# A nanobody against a CULT domain protein

The target is a CULT domain-containing protein from filarial worms (Filarioidea), and the sequence may cover just one domain. The binder is a 121-residue nanobody.

Target sequence: MLVGGARSGSWSGSRAKGGDVVSSNILIDIQVYHRYMYLLWLMCYVVLTVPAGSMTLLCRNCGHSIVKGSALTNEKSAKAIRSYNMSILGRNQLVQVFENAVPEKFDVITASTAELELTGKSHIADTWWPNYEWTVCICPRCGFHLGWSFQSGNIQAKVHKSFVGLVLDYLISEGYVNVMTWVPQFGDG

Starting nanobody: QVQLQESGGGVVGPGGSLRLACAFSGRLSSNYRLAWFRQTPGEERDFVAAISWSGSRTSYGDFVEGRFTITRDNAKNTVNLQMNFLKPEDTADYYCAAADQYRPSGTIRYWGQGTQVTVSS

Folding the sequences together gives this model.
Amino acid sequence: MLVGGARSGSWSGSRAKGGDVVSSNILIDIQVYHRYMYLLWLMCYVVLTVPAGSMTLLCRNCGHSIVKGSALTNEKSAKAIRSYNMSILGRNQLVQVFENAVPEKFDVITASTAELELTGKSHIADTWWPNYEWTVCICPRCGFHLGWSFQSGNIQAKVHKSFVGLVLDYLISEGYVNVMTWVPQFGDG
Amino acid sequence: QVQLQESGGGVVGPGGSLRLACAFSGRLSSNYRLAWFRQTPGEERDFVAAISWSGSRTSYGDFVEGRFTITRDNAKNTVNLQMNFLKPEDTADYYCAAADQYRPSGTIRYWGQGTQVTVSS
């Protein structure tokens, strides 16, 4: 299915397409009209039926599926410099903004689980969630940095809590990709 | 083990230009952004410019106002800051830094020794 439709909308005049007697011009125009109306109905149908079940955020760099909307959470941190709410995959999500020392600001959402590859060791220093160690997370398909895993653990505790922080600007919704004519490459690669 | 060495500082008149260079050695990986900061006595360091490891993303402090350009030479392991239209308020010590762009918060661990830029009539 093509998003953005056919680009060849210009009609060169006479004799570019099909024979032209007066009555066959009318018949040709009717057939072309029905084809365009059919294509328009297909495009409208696709737009109107883009499922609310495009419930997945994708890696903006390569399109790999990263997180389902059902896994999104709202793990608050006092270290966020600001926050706001946003509708993401039909869910009201807390977006928290953090800043690293570079400086660089990140609009972060959280999830209980995601399709990520953890790289390197975990660290407690410089964490955005106190008492949680962080580990860098990359896209398992293309290696693009997408965020961090945060893990709280006490050897004496029976349960270790973990979640992931994902950089919102490094993700794109599956539904959005399906209706765009192009997806810009995003990030430092 | 990571070492950063600035060069190119000096004295210049208002409206003049200087080109700073930062040579880096040691084990830096693609995780690092390279940056310039500046400091006047008694003040905290101000962010001037940063560039990603690949060179594809740059950012600048607001006071730069399009006058400075950060670039990177992968073959020479250098990062350069072209400074044009210099003003007296640009007088400062300029520091090269390397920051792990993936580390959530904290302080920058790798700094150069600094190079003085003086803009005076």
């Amino acid at each position: 299915m093509l998003v953005g439709g056919a680009r060849s909308g210009s009609w060169s005049g006479s004799r570019a397409k099909g024979g032209d007697v007066v009555s066959s011009n009318i018949l040709i125009d009717i057939q072309v009209y029905h084809r365009y109306m059919y294509l328009l109905w297909l495009m409208c149908y696709v737009v109107l039926t883009v499922p609310a079940g495009s419930m997945t955020l994708l890696c903006r760099n390569c399109g790999h599926s990263i997180v389902k909307g059902s896994a999104l959470t709202n793990e608050k941190s006092a270290k966020a410099i600001r926050s706001y709410n946003m509708s993401i995959l039909g869910r009201n999500q807390l977006v928290q903004v953090f800043e690293n020392a570079v400086p660089e600001k990140f609009d972060v959402i959280t999830a209980s689980t995601a399709e990520l590859e953890l790289t390197g060791k975990s660290h407690i220093a410089d964490t955005w969630w106190p008492n949680y160690e962080w580990t860098v997370c990359i896209c398992p398909r293309c290696g693009f940095h997408l965020g961090w895993s945060f893990q709280s653990g006490n050897i004496q505790a029976k349960v270790h809590k973990s979640f992931v922080g994902l950089v919102l600007d490094y993700l794109i919704s599956e539904g959005y990709v399906n209706v765009m004519t192009w997806v810009p490459q995003f990030g430092d690669g | 083990q990571v070492q950063l060495q600035e060069s190119g500082g000096g004295v210049v008149g208002p409206g003049g230009s200087l080109r700073l260079a930062c040579a880096f050695s040691g084990r830096l990986s693609s995780n690092y952004r390279l940056a310039w900061f500046r400091q006047t006595p008694g003040e905290e360091r101000d962010f001037v410019a940063a560039i990603s490891w690949s060179g594809s993303r740059t950012s600048y402090g607001d006071f730069v106002e399009g006058r400075f350009t950060i670039t990177r030479d992968n073959a020479k392991n250098t990062v350069n800051l072209q400074m044009n239209f210099l003003k007296p308020e640009d007088t400062a010590d300029y520091y090269c830094a390397a920051a792990d762009q993936y580390r959530p918060s904290g302080t920058i661990r790798y700094w150069g020794q600094g190079t003085q830029v003086t803009v005076s009539s």

The site combines two target loops, N100 to E104 and A125 to W128, with H145 and strand residues including W134, V136 and W148. Numbering runs sequentially along each chain rather than following an antibody scheme.

All structures and outcomes here come from a model's predictions, not from measurements. Each trial mutates the baseline, the best design so far.

## CDR3 and the target's strands

Trial 1. What happens with Y to L at position 102 and G to S at position 106, both in CDR3?

Result: The model rates the variant more likely to bind, and it becomes the baseline. Like the tyrosine, binder L102 rests against target H145 and makes a backbone hydrogen bond to W148, but it also reaches V136. Binder S106 only grazes the target. Nearby, binder P104 gains a backbone hydrogen bond with target W128, while binder R103 loses its salt bridge to target D126. A resettled loop may explain the gain.

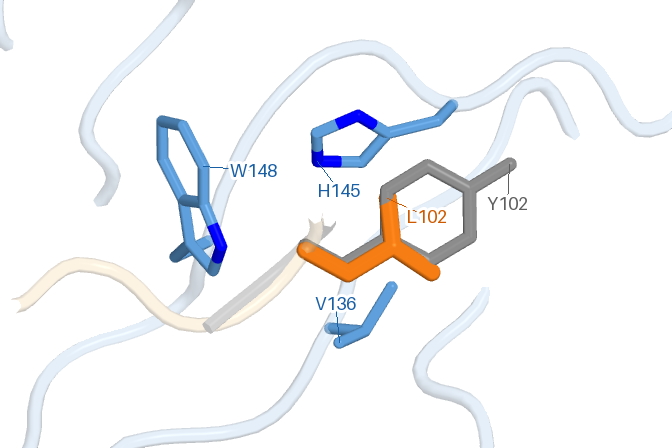
Y to L at position 102 beside target V136, H145 and W148, with the old side chain gray, the new orange and the target blue. Dashes in these pictures mark polar contacts in a single prediction; some don't hold up in repeat predictions, and the text doesn't count them.

Trial 2. What about L to F at position 102 with I to H at position 108, also in CDR3?

Result: Binding becomes more likely, by the model, and both mutations carry forward. Binder F102 keeps target H145 and W148 but loses V136. Binder H108 touches target A101 more lightly than isoleucine does, while binder R109 now lies against A101 and hydrogen-bonds to its backbone. That bond may help, though neither mutation can be credited alone.

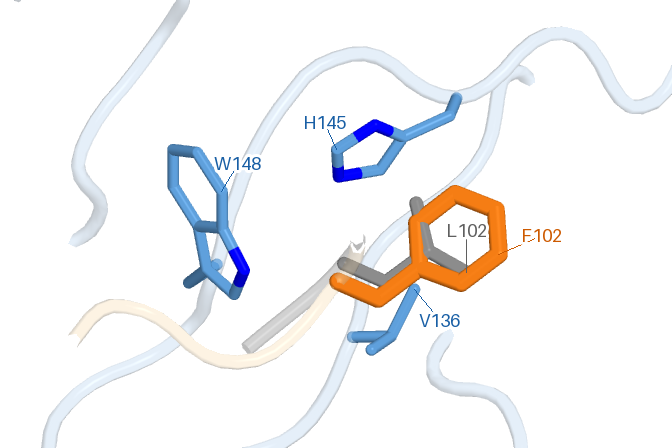
L to F at position 102, with target V136, H145 and W148.

Trial 3. How does the binder respond to R to L at position 33, in CDR1, and F to A at position 102?

Result: It is far less likely to bind, by the model, so the baseline stays. In the baseline, binder R33 leans on target V102 and binder F102 on target H145. Smaller side chains may weaken both supports, but the variant cannot be placed reliably enough to check.

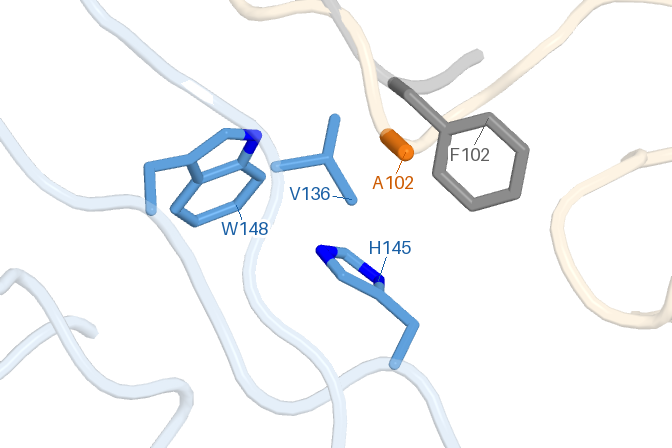
F to A at position 102, with target V136, H145 and W148.

## Around target V102 and E104

Trial 4. What follows from A to W at position 50, in CDR2, and Q to E at position 101, in CDR3?

Result: This pair is more likely to bind, by the model, and forms the new baseline. Where alanine only brushes target V102, binder W50 presses against it and hydrogen-bonds to the backbone of target P103. Binder S106 gains hydrogen bonds to target W128 and the E99 backbone. Binder E101 keeps its backbone bond to target N100 but brings a negative charge near target E104. The added contacts plausibly outweigh any repulsion.

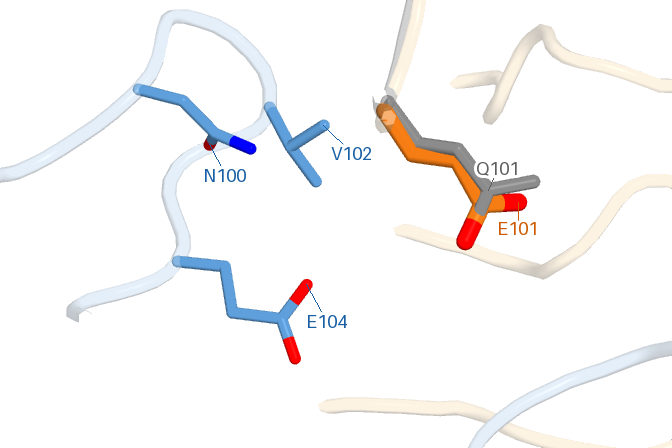
Q to E at position 101, with target N100, V102 and E104.

Trial 5. What if R to Y at position 33 accompanies S to G at position 106?

Result: The predicted likelihood of binding falls sharply, and both are dropped. Binder Y33 still meets target V102 but lacks the charge for the salt bridge that R33 makes to target E104 in this baseline. Glycine has no hydroxyl to keep serine's bonds to target E99 and W128, and binder P104 loses its hold on target T127, W128 and F150.

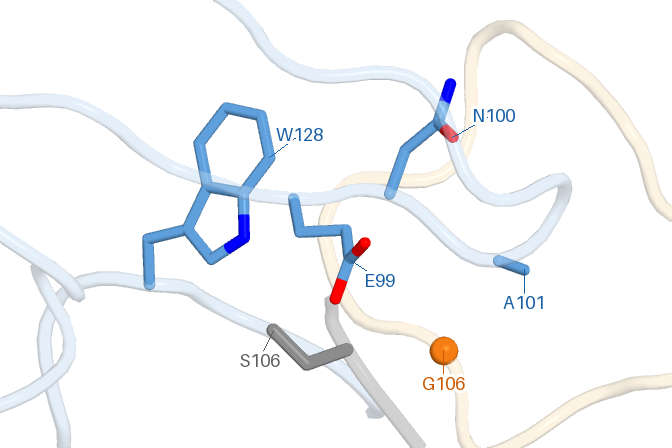
S to G at position 106, with target E99, N100, A101 and W128.

Trial 6. And R to M at position 33 with D to F at position 100, in CDR3?

Result: The model finds binding much less likely, and the baseline holds. Binder M33 retains target V102 without the E104 salt bridge. Binder D100 only skims target V102, whereas F100 reaches target W134, but binder S106 loses its hydrogen bonds. The new aromatic contact apparently cannot offset the polar losses.

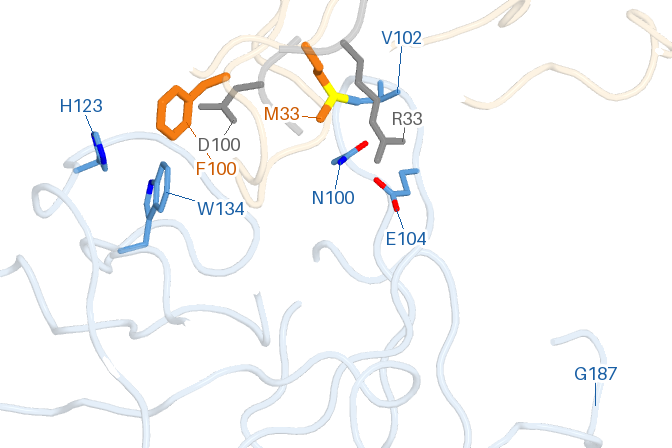
R to M at position 33 and D to F at position 100, with target N100, V102, E104, H123, W134 and G187.

Trial 7. What comes of A to F at position 35, in CDR1, and S to T at position 52, in CDR2?

Result: By the model, this variant is far less likely to bind, and it is set aside. Binder F35 turns a faint contact with target V102 into a full one, but binder W50 and framework residue F47 lose their grip on the target's V102 and P103 stretch. The added ring may crowd them out. Neither residue at binder position 52 contacts the target consistently.

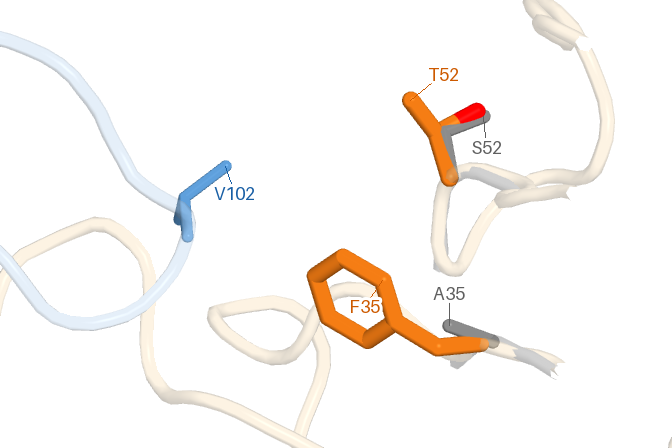
A to F at position 35 and S to T at position 52 with target V102, the old binder laid onto the new pose.

Trial 8. How do A to K at position 35 and D to G at position 100 fare?

Result: Modelled binding is much less likely, so neither is kept. Both original residues lightly touch target V102, and the variant has no dependable pose. Lysine may put bulk and charge into a tight, nonpolar spot, while glycine may loosen CDR3.

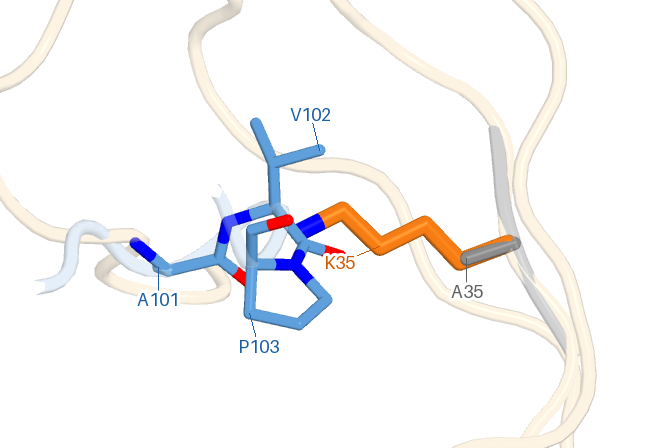
A to K at position 35 with target A101, V102 and P103, the variant laid onto the earlier design's pose.

## CDR3 and its neighbouring loops

Trial 9. What is the effect of F to Y at position 102 and T to G at position 107, both in CDR3?

Result: The variant is about as likely to bind, by the model, and the baseline remains. Binder Y102 reproduces phenylalanine's contacts with target H145 and W148, and position 107 grazes target A101 either way. Binder S106 loses its bond to target W128, suggesting that this bond alone is dispensable.

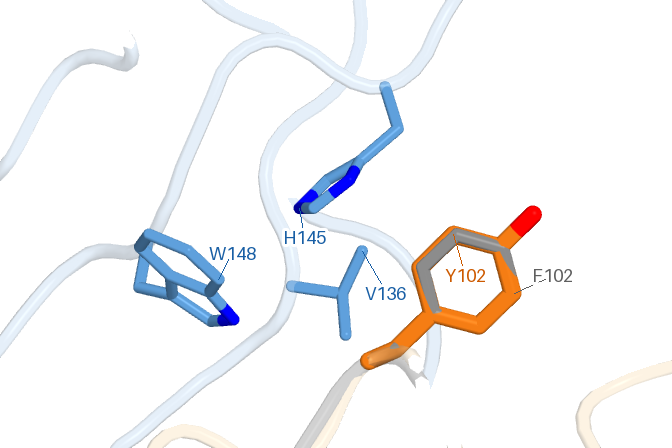
F to Y at position 102, with target V136, H145 and W148.

Trial 10. Suppose R to Y at position 33 comes with A to G at position 99, in CDR3?

Result: A steep drop in predicted likelihood of binding leaves the baseline in place. Binder Y33 keeps target V102 but forfeits the E104 salt bridge. Binder A99 nestles against target A101 and V102, and glycine, lacking its methyl group, holds neither. Binder W50 and S106 also lose bonds to target P103 and W128, respectively.

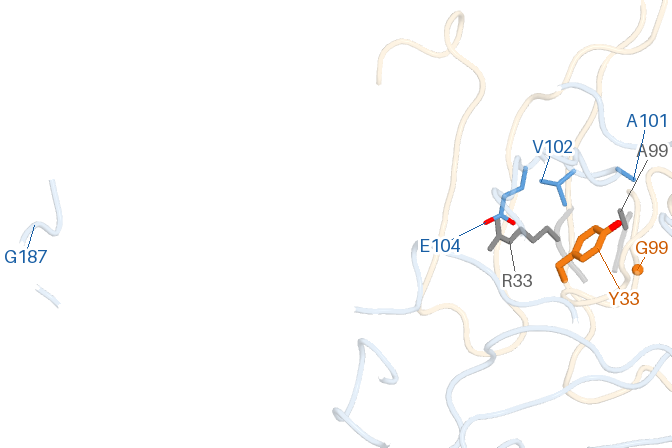
R to Y at position 33 and A to G at position 99, with target A101, V102, E104 and G187.

Trial 11. What about W to F at position 53, in CDR2, with S to R at position 105, in CDR3?

Result: The model considers this far less likely to bind, and neither mutation carries forward. The variant's placement is too uncertain to give contacts. In the baseline, binder W53 has no regular target partner, whereas binder S105 hydrogen-bonds to the backbones of target A101 and D126. Arginine may be too large to sit between those loops.

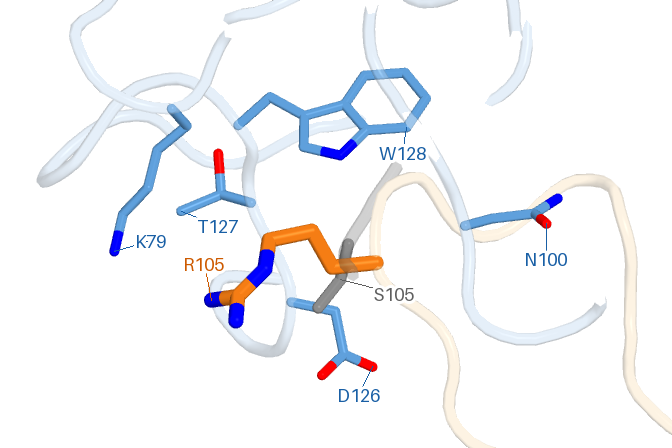
S to R at position 105, with target K79, N100, D126, T127 and W128.

Trial 12. What do R to G at position 33 and S to T at position 54, in CDR2, do?

Result: They make binding less likely, by the model, and are discarded. Binder G33 scarcely reaches target V102 and cannot pair with E104, while position 54 has no lasting contact before or after. Binder R57 takes over the salt bridge to target E104, perhaps explaining why the decline is milder than with the other position 33 variants.

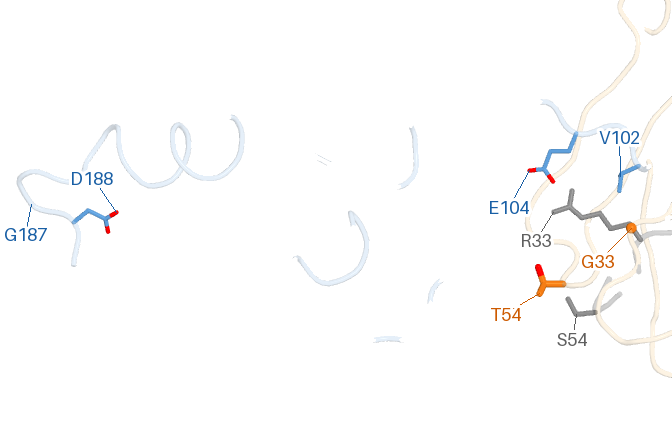
R to G at position 33 and S to T at position 54, with target V102, E104, G187 and D188.

Trial 13. How does F to Y at position 102 do alongside H to S at position 108?

Result: The model sees essentially no change, so the baseline stands. Binder Y102 preserves the target H145 and W148 contacts. Binder H108 skims target A101 and D126, and S108 only A101, so this position seems peripheral.

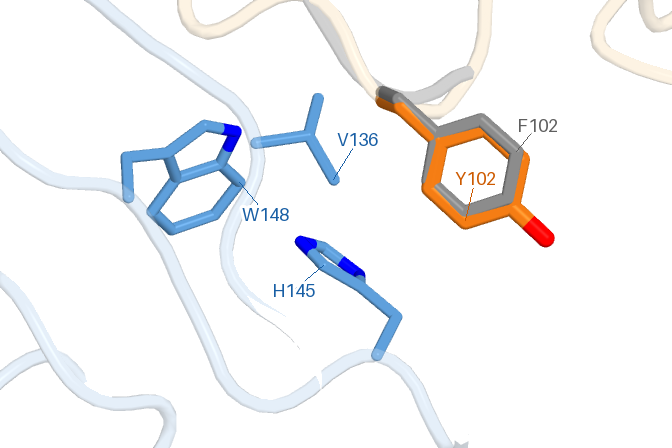
F to Y at position 102, with target V136, H145 and W148.

## CDR2 and the interface rim

Trial 14. What happens with W to Y at position 50 and W to R at position 53?

Result: Binding is far less likely, by the model, and the baseline is retained. The pose shifts, and binder Y50 loses tryptophan's contacts with target V102 and P103. Binder position 53, previously uninvolved, now meets target F144, H145 and Y170 and forms a salt bridge with D188. Meanwhile, binder R33, F47 and A99 lose contacts along target A101 to P103, which the new interactions apparently cannot replace.

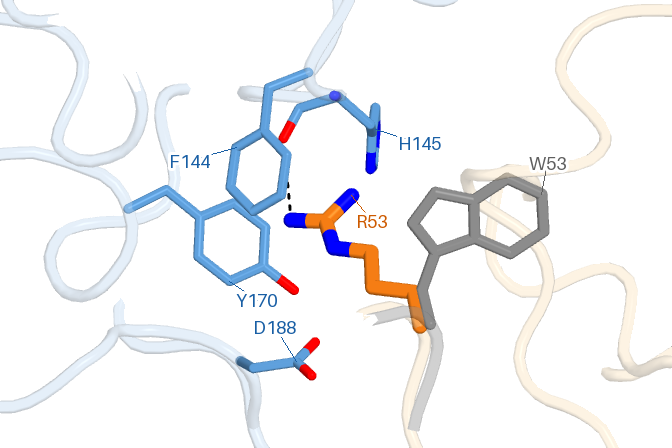
W to R at position 53 with target F144, H145, Y170 and D188, the old binder laid onto the new pose.

Trial 15. What of G to S at position 55, in CDR2, and F to W at position 102?

Result: This variant is less likely to bind, by the model, and is not kept. Binder W102 keeps target H145 and W148 and adds V136, and binder R57 gains a salt bridge to target E104. Position 55 has no stable contact in either form. The contacts do not explain the decline.

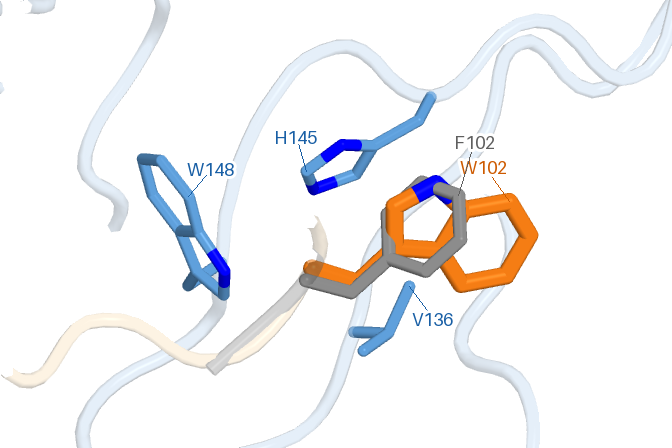
F to W at position 102, with target V136, H145 and W148.

Trial 16. And R to K at position 57, in CDR2, with R to Y at position 109, in CDR3?

Result: The model makes binding far less likely, leaving the baseline unchanged. Binder K57 brushes target Y170, where arginine has no consistent partner. Binder Y109 keeps arginine's contact and hydrogen bond with target A101. Binder S106 loses its bond to target W128, but that also happens without penalty in trial 9, so the cause is unclear.

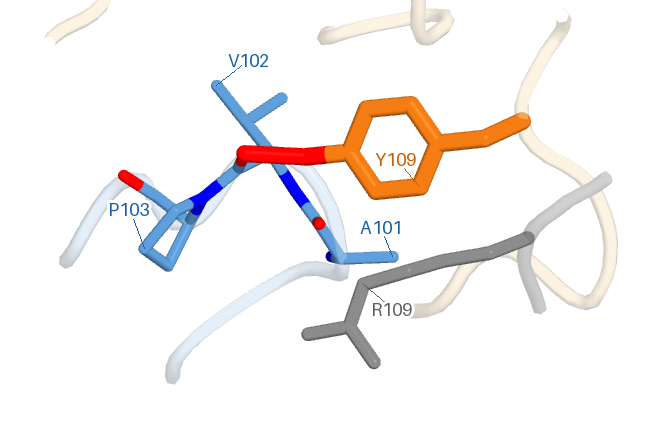
R to Y at position 109, with target A101, V102 and P103.

## What the target wants

The best design comes from trial 4 and carries W50, E101, F102, S106 and H108. The model places it confidently and finds it far more likely to bind than the start.

Final nanobody: QVQLQESGGGVVGPGGSLRLACAFSGRLSSNYRLAWFRQTPGEERDFVAWISWSGSRTSYGDFVEGRFTITRDNAKNTVNLQMNFLKPEDTADYYCAAADEFRPSSTHRYWGQGTQVTVSS

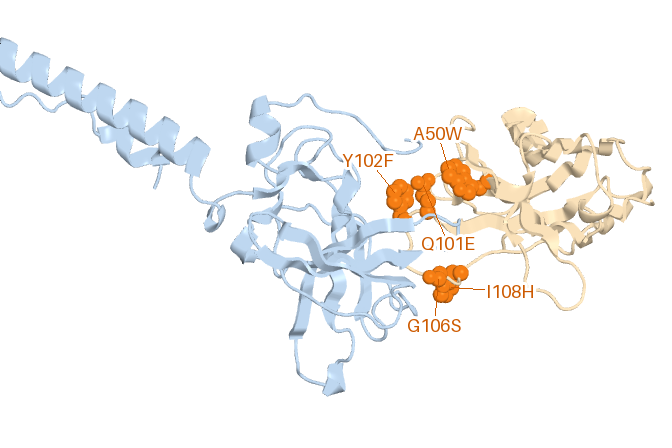
The whole final complex, target pale blue and binder pale orange, with side chains that differ from the start as orange spheres.

Because mutations come in pairs, individual preferences are inferences. The predictions favor enclosing target A101 to P103 with binder R33, F47, W50, A99 and R109. Position 33 appears to need arginine, which both covers target V102 and pairs with E104. Position 50 suits a large ring that can donate a hydrogen bond, and position 35 a small side chain.

In CDR3, the predictions favor keeping P104 against target W128, W134, W148 and F150, followed by small, hydrogen-bonding serines at 105 and 106. Phenylalanine and tyrosine serve about equally at binder position 102, beside target H145, while 107 and 108 seem tolerant.

They argue against removing the charge at binder position 33, adding bulk at 35 or 105, stripping the methyl group from 99, and trading the grip on target A101 to P103 for contacts elsewhere.